# Minibinder mutations against protoporphyrinogen IX dehydrogenase

The target is protoporphyrinogen IX dehydrogenase from Clostridia.

Target sequence: MRNLILYATKHGCTKKCAAILSQKLDGEVDLFDLKEIKGVNYDQYDKVIIGGSIYAGRIQKEVSRFCIENIDKLKEKKLGLFICCMNESIKETQINTSFPEELLNSAVVKDSFGGEFNFDHMNFMEKTIVKMISKSDPNLPKVDGKENISKLSEDSINKFAEKINKA

Starting binder: GPVDEDRWEELLEEAFDNAEPENKAEAVVQAITDEFEERAANGLSEEEAAEDEEYKQEMKAMAREMLGQ

In silico complex, binder last:
Amino acid sequence: MRNLILYATKHGCTKKCAAILSQKLDGEVDLFDLKEIKGVNYDQYDKVIIGGSIYAGRIQKEVSRFCIENIDKLKEKKLGLFICCMNESIKETQINTSFPEELLNSAVVKDSFGGEFNFDHMNFMEKTIVKMISKSDPNLPKVDGKENISKLSEDSINKFAEKINKA
Amino acid sequence: GPVDEDRWEELLEEAFDNAEPENKAEAVVQAITDEFEERAANGLSEEEAAEDEEYKQEMKAMAREMLGQ
Repeated sequence: MRNLILYATKHGCTKKCAAILSQKLDGEVDLFDLKEIKGVNYDQYDKVIIGGSIYAGRIQKEVSRFCIENIDKLKEKKLGLFICCMNESIKETQINTSFPEELLNSAVVKDSFGGEFNFDHMNFMEKTIVKMISKSDPNLPKVDGKENISKLSEDSINKFAEKINKA
Repeated sequence: GPVDEDRWEELLEEAFDNAEPENKAEAVVQAITDEFEERAANGLSEEEAAEDEEYKQEMKAMAREMLGQ
């Protein structure tokens, strides 16, 4: 059994989720950062998992572009889709707007693993923007731009892995 | 670099806070643009102008990516 995890990350949350997920999957797992490669030969993988972080209500464009460009091949795989999203109250809507409908319908599992604000990995502009977004959205945690905040759900990652393993 | 972080935070927050939700990204982008234009109006060497332009484009791109579509 060979699993492929494709992810895009800006501040490490999605990479962290991908690494945790990989430890819970049966068989071999290869991880690729979509920002660092232009093409993936996934004929050799039985299962493909794709994940990205949500910024301003949108998944990273590397993820959405990859999904659109590879819809036909991805539909033939046992497919898992995940997001990292701090706003738990809208996670289902965010999942459904982050991926093409064809992939959402063919996926064996789709979920949100929660999110993180890793201020240590942010420059001044990124910190300022996160503070502005969090201030304006009552469903996001209060932030000071200094202390990292993690709302990752290992339970969600475990359940996601179980469904991939059974697929 | 060309950025006093306290001044910039105040300017960006004001632009963000005053804009309607659908306009926040462009309001922040415009605030960045206006501030760099004010710096240029006060006179810059060729080296300073090149550095400002690079930083300006980087800040604008980041604001669009994180705040907009």

All structures and effects described here are predicted, with no input from binding measurements.

## Round 1: Leu44Val and Met62Phe

Binder Leu44 lies in a loop with no stable target contact, while Met62, in helix 3, rests against target Asn123, Met125 and Glu126. The predicted binding verdict is strongly favorable, and this variant becomes the template for further mutation.

Val44 also stays clear of the target. Phe62 keeps Glu126 and exchanges the other contacts for target Tyr55, Ala56, Ile129 and Val130. The ring plausibly fills this largely nonpolar site better than methionine, although the two mutations are not separated.

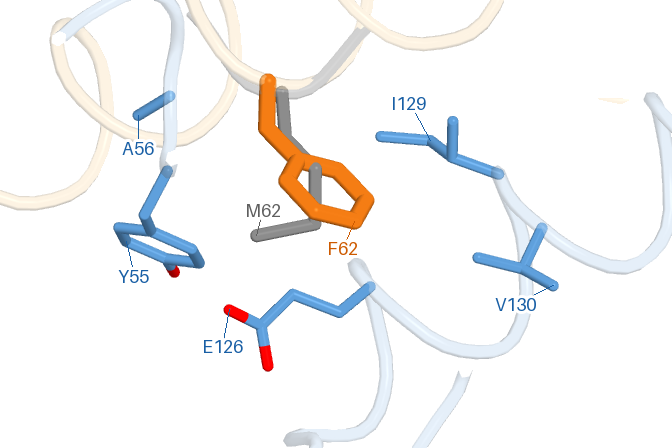
Met62Phe beside target Tyr55, Ala56, Glu126, Ile129 and Val130, with the old binder overlaid on the new pose (old side chain gray, new orange, target blue). The close-ups each come from a single predicted structure, whose polar contacts are dashed; the text follows the consensus of the predictions, so the two can differ.

## Round 2: Asn42Gln and Ala50Glu

Neither binder Asn42 (helix 2) nor Ala50 (helix 3) holds a lasting target contact. In the prediction, the pair neither helps nor hurts binding appreciably, and the template is kept.

Both replacements remain off the interface, probably explaining the tolerance. Binder Tyr55 loses target Met125 and binder Phe62 loses target Ala56, at little apparent cost.

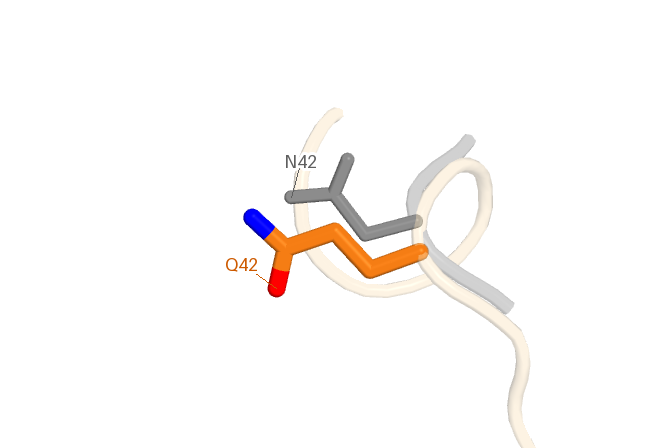
Asn42Gln, with no target residue near enough to draw.

## Round 3: Phe62Met and Ala63Met

Binder Phe62 occupies the site around target Val130, and Ala63 touches target Ile129. With these mutations, the modelled interaction is severely undermined.

The pose shifts. Both methionines meet target Met125 and Ile129, and Met63 also reaches Met132, but position 62 gives up target Tyr55, Ala56, Glu126 and Val130. Loss of the ring and added bulk next door may both contribute.

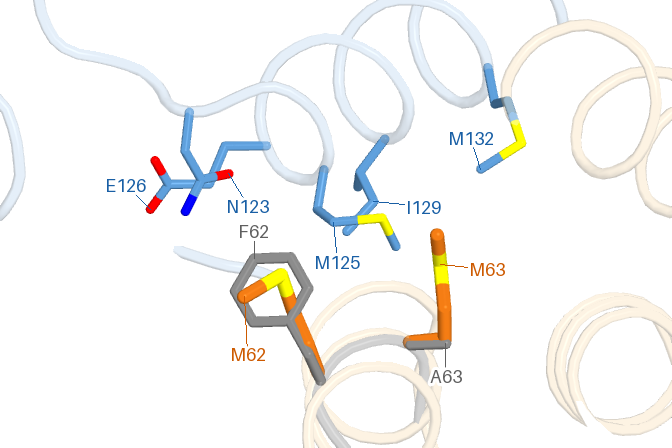
Phe62Met and Ala63Met with target Asn123, Met125, Glu126, Ile129 and Met132, the old binder overlaid on the new pose.

## Round 4: Phe16Trp and Ile32Leu

Binder Phe16 (helix 1) lies against target Met132 and Lys135, and Ile32 (helix 2) against target Met125. With both mutations installed, the binder is expected to prove far inferior.

Leu32 retains Met125, but Trp16 keeps only Met132, and the salt bridge from binder Asp17 to target Lys135 disappears. The larger indole may fit this edge poorly, though Leu32 could share responsibility.

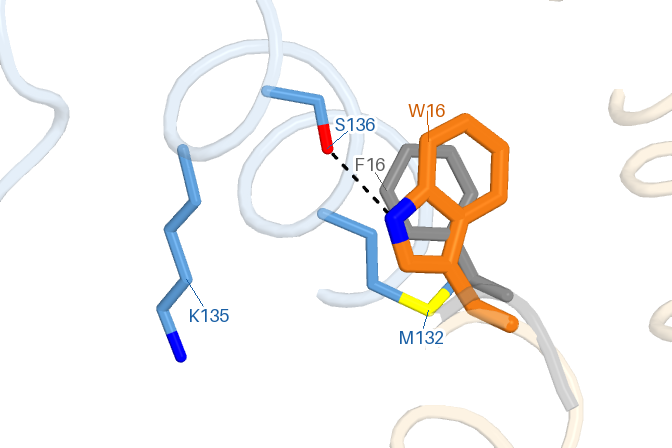
Phe16Trp near target Met132, Lys135 and Ser136.

## Round 5: Ala63Val and Met66Arg

Binder Ala63 touches target Ile129. Met66, also in helix 3, nestles among target Phe117, Ile129 and Ile133 and makes a backbone hydrogen bond to Asn87. The computed binding verdict is strongly unfavorable.

No reliable pose emerges, so new contacts cannot be assigned. Arginine would bring charge into a hydrophobic pocket, and branched valine may crowd Ile129.

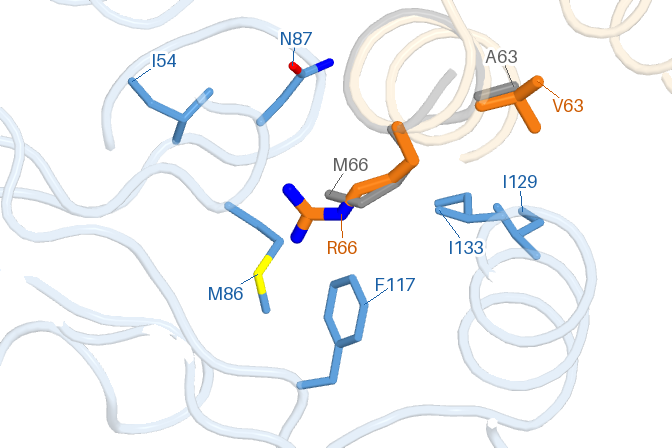
Met66Arg and Ala63Val with target Ile54, Met86, Asn87, Phe117, Ile129 and Ile133.

## Round 6: Leu12Met and Met59Arg

Binder Leu12 (helix 1) contacts target Met125 and Thr128, and Met59 (helix 3) contacts target Met125 and Glu126. Evaluated together, the mutations badly hurt predicted binding.

The binder's placement becomes uncertain. Although arginine could in principle pair with Glu126, it may cover Met125 poorly; the part played by Met12 is unresolved.

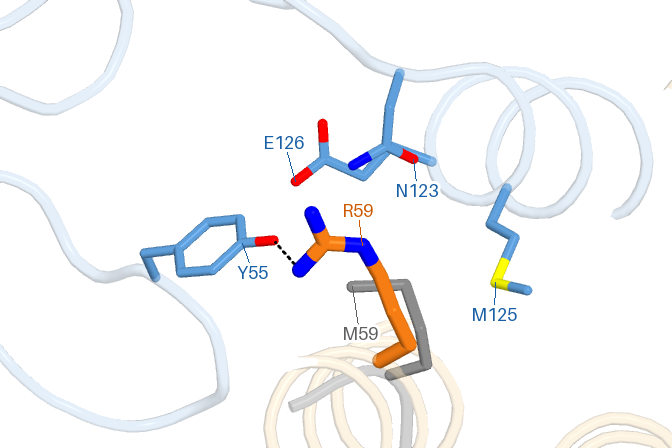
Met59Arg near target Tyr55, Asn123, Met125 and Glu126.

## Round 7: Glu58Leu and Glu65Lys

In binder helix 3, Glu58 leans on target Tyr55. Glu65 touches target Ile54, hydrogen-bonds to the backbone of Ala56 and Gly57, and makes a backbone hydrogen bond to Asn87. The two mutations greatly undermine the predicted interaction.

The complex cannot be modelled with confidence. A carboxylate can accept hydrogen bonds from backbone amides and lysine cannot, making position 65 the likelier cause.

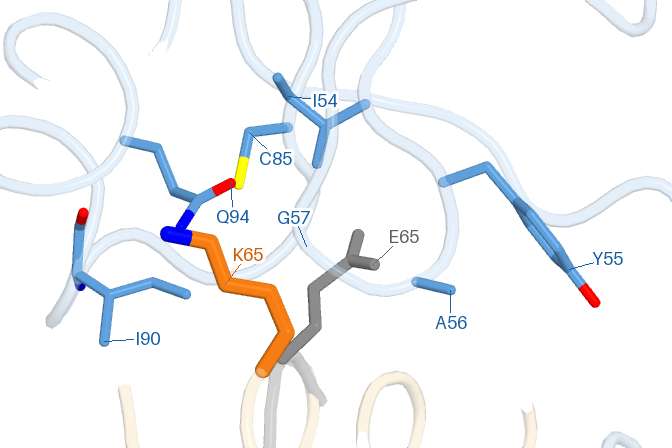
Glu65Lys, overlaid on the earlier design's pose, with target Ile54, Tyr55, Ala56, Gly57, Cys85, Ile90 and Gln94.

## Round 8: Glu58Asp and Leu67Ala

Binder Glu58 adjoins target Tyr55, while Leu67, at the end of helix 3, covers target Ile129 and Met132. The resulting binder is predicted to be much inferior.

Asp58 trades its contact for a salt bridge with target Arg58, Ala67 touches only target Ile133, and binder Asp17 loses its bridge to target Lys135. The new charge pair apparently cannot offset the lost contacts.

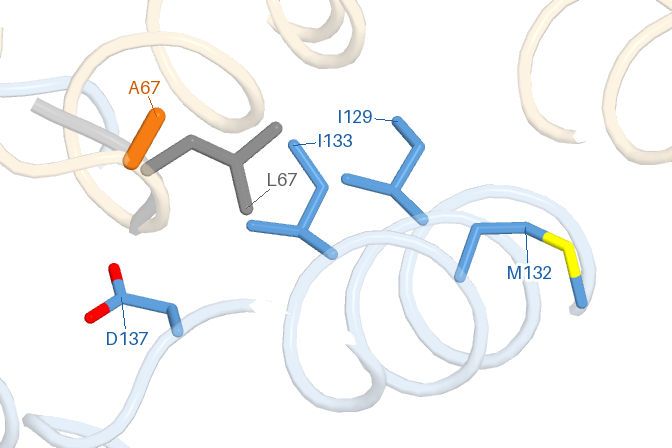
Leu67Ala with target Ile129, Met132, Ile133 and Asp137.

## Round 9: Glu10Ala and Glu35Leu

Binder Glu10 (helix 1) and Glu35 (helix 2) have no persistent target partners. The predicted binding verdict is favorable, and both mutations enter the template.

Neither new residue engages the target, while binder Leu12 loses target Met125 and binder Phe62 loses target Ala56. The contacts do not explain the gain. Removing charge from a very acidic binder might stabilize its helices.

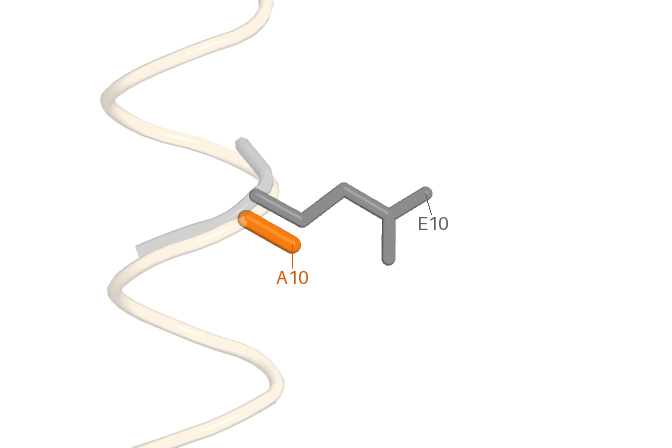
Glu10Ala, with no target residue within drawing range.

## Round 10: Leu12Tyr and Ile32Lys

Binder Leu12 now contacts target Thr128, and Ile32 sits against target Met125. The pair is computed to hurt binding severely.

No dependable pose is found. A bulky phenol and a charged amine probably suit this close, largely nonpolar packing poorly, and either could be responsible.

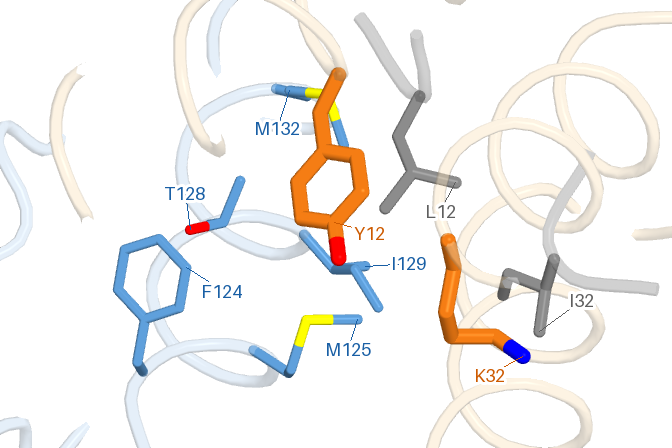
Leu12Tyr and Ile32Lys with target Phe124, Met125, Thr128, Ile129 and Met132.

## Round 11: Phe62Ser and Gln69Thr

Binder Phe62 contacts target Tyr55, Glu126, Ile129 and Val130, while terminal Gln69 only grazes target Ser89 and Ile90. After these mutations, the modelled interaction is heavily undermined.

The binder repositions, with Ser62 hydrogen-bonding to target Lys10 and Glu126 and Thr69 meeting target Arg58. These polar contacts seem a poor substitute for the ring's hydrophobic burial.

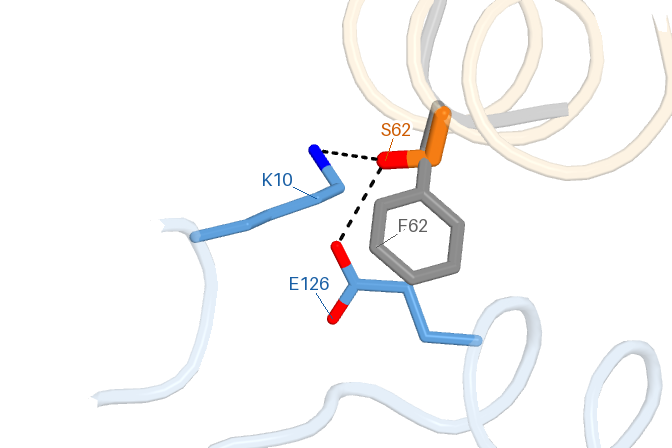
Phe62Ser with target Lys10 and Glu126, the old binder overlaid on the new pose.

## Round 12: Asp17Pro and Ile32Met

Binder Asp17 forms a salt bridge with target Lys135, and Ile32 touches target Met125. With these mutations in place, a far inferior binder is expected.

Met32 keeps its partner, but Pro17 has none, and binder Phe16, Val28 and Phe36 lose contacts. Proline removes the charge and may distort helix 1, although an effect of Met32 cannot be excluded.

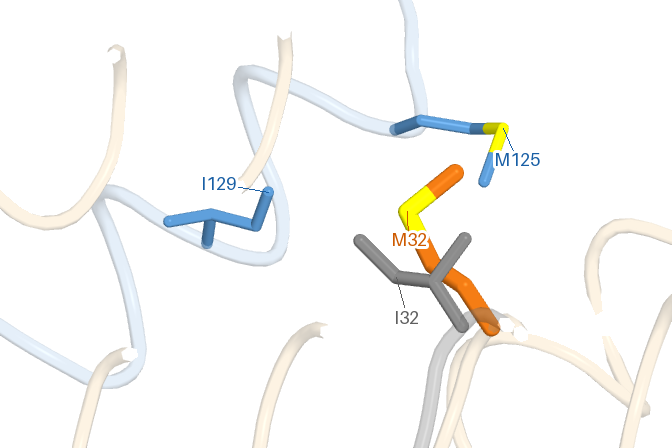
Ile32Met beside target Met125 and Ile129.

## Round 13: Tyr55Leu and Phe62Met

Binder Tyr55 (helix 3) hydrogen-bonds to target Asn123 and lies against Met125, while Phe62 spans target Tyr55, Glu126, Ile129 and Val130. The modelled binding verdict is strongly unfavorable.

Leu55 merely brushes its former partners, and Met62 retains only Glu126 and Ile129. Binder Glu65 and Met66 lose their backbone hydrogen bonds to target Asn87, suggesting that the rings help seat helix 3.

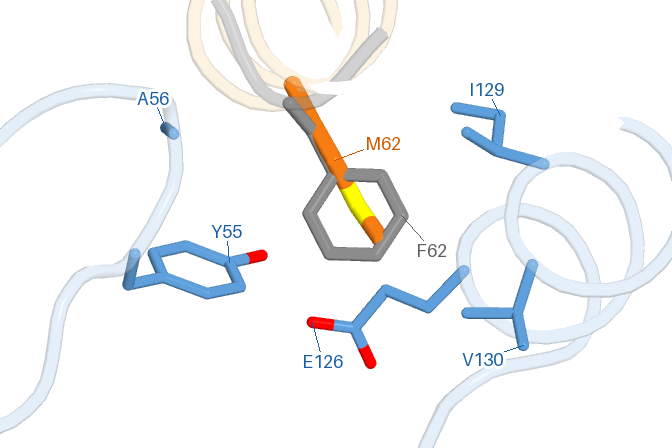
Phe62Met with target Tyr55, Ala56, Glu126, Ile129 and Val130.

## Round 14: Phe16Arg and Met66Ile

Binder Phe16 covers target Met132 and Lys135, and Met66 reaches target Phe117, Ile129 and Ile133. On evaluation, the pair greatly hurts predicted binding.

The pose is too uncertain to interpret. Arg16 could repel Lys135, and isoleucine, though nonpolar, may lack the reach and flexibility of Met66.

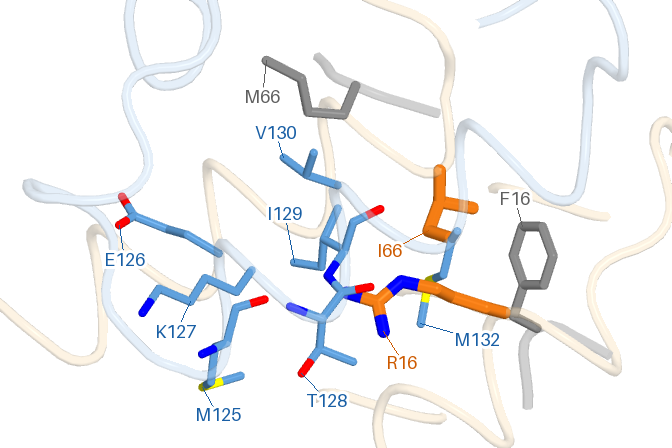
Met66Ile and Phe16Arg, overlaid on the earlier design's pose, with target Met125 through Val130 and Met132.

## Round 15: Lys24Arg and Met59Gln

Binder Lys24 (helix 2) skims target Ser136, and Met59 contacts target Met125 and Glu126. Owing to these mutations, the computed interaction is sharply undermined.

Arg24 remains marginal, and Gln59 keeps only Met125. A polar amide may suit that methionine poorly, but the modest contact changes do not fully explain so large a decline.

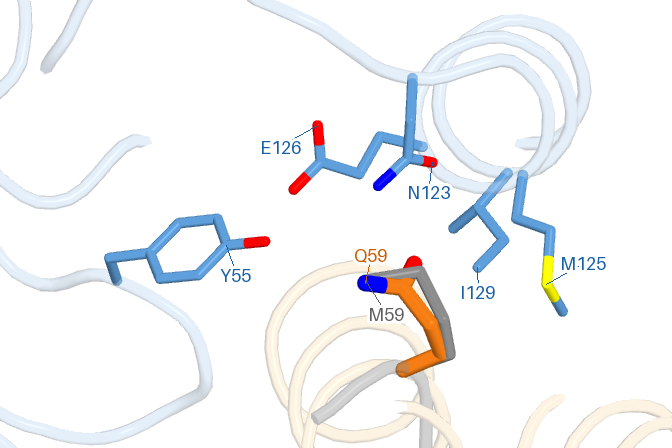
Met59Gln with target Tyr55, Asn123, Met125, Glu126 and Ile129.

## Round 16: Met59Tyr and Leu67Ile

Binder Met59 meets target Met125 and Glu126, and Leu67 meets target Ile129 and Met132. The mutated binder is predicted to prove much inferior.

Tyr59 gains a hydrogen bond to target Asn123 but leaves Glu126, and Ile67 moves to target Ile133. Binder Ile32 and Phe36 both lose target Met125, suggesting that the new shapes disrupt the surrounding packing.

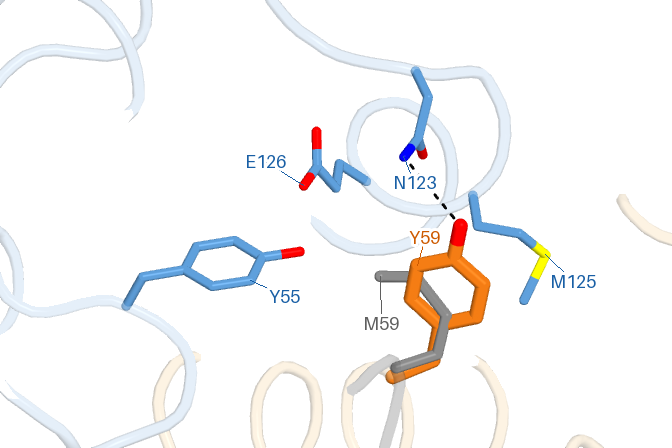
Met59Tyr with target Tyr55, Asn123, Met125 and Glu126.

## Round 17: Tyr55Leu and Phe62Gln

Binder Tyr55 engages target Asn123 and Met125, and Phe62 fills the site lined by target Tyr55, Glu126, Ile129 and Val130. The predicted binding verdict is again strongly unfavorable.

In a shifted pose, Leu55 has no stable partner and Gln62 touches only target Met125. Binder Glu65 now pairs with target Lys10, which apparently does not compensate for losing both rings.

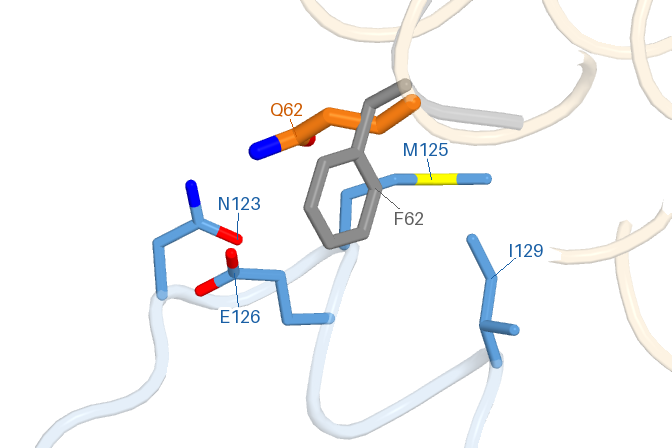
Phe62Gln with target Asn123, Met125, Glu126 and Ile129, the old binder overlaid on the new pose.

## Final design

The best design is the round 9 template, carrying Glu10Ala, Glu35Leu, Leu44Val and Met62Phe. It is predicted to bind far better than the starting binder, through a confidently modelled interface.

Final sequence: GPVDEDRWEALLEEAFDNAEPENKAEAVVQAITDLFEERAANGVSEEEAAEDEEYKQEMKAFAREMLGQ

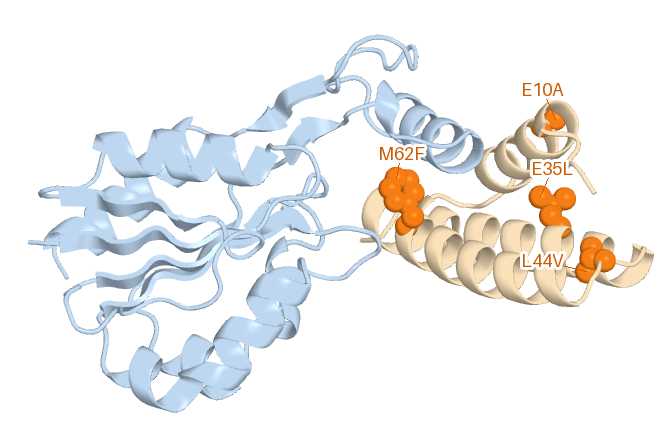
The final complex, with the target pale blue, the binder pale orange and side chains differing from the start as orange spheres.

## What the predictions favor

Because mutations come in pairs, single-position preferences are inferences. The predictions favor close nonpolar coverage of the target helix from Phe124 to Lys135. Binder Phe62 appears central, with its ring against target Ile129 and Val130; variants with methionine, serine or glutamine there all fare much worse. Flexible, nonpolar methionines suit binder positions 59 and 66, facing target Met125 and Phe117 respectively. Binder Leu12, Phe16, Ile32 and Leu67 extend the coverage, and a small Ala63 seems preferred.

The favored polar anchors are binder Glu65 against the backbone of target Ala56 and Gly57, binder Tyr55 against target Asn123, and binder Asp17 against target Lys135.

The predictions argue against adding charge to the hydrophobic contacts, placing proline in helix 1, or trading packing for an isolated hydrogen bond or salt bridge. Even conservative interface substitutions appear risky, whereas surface positions away from the target tolerate change and can improve predicted binding.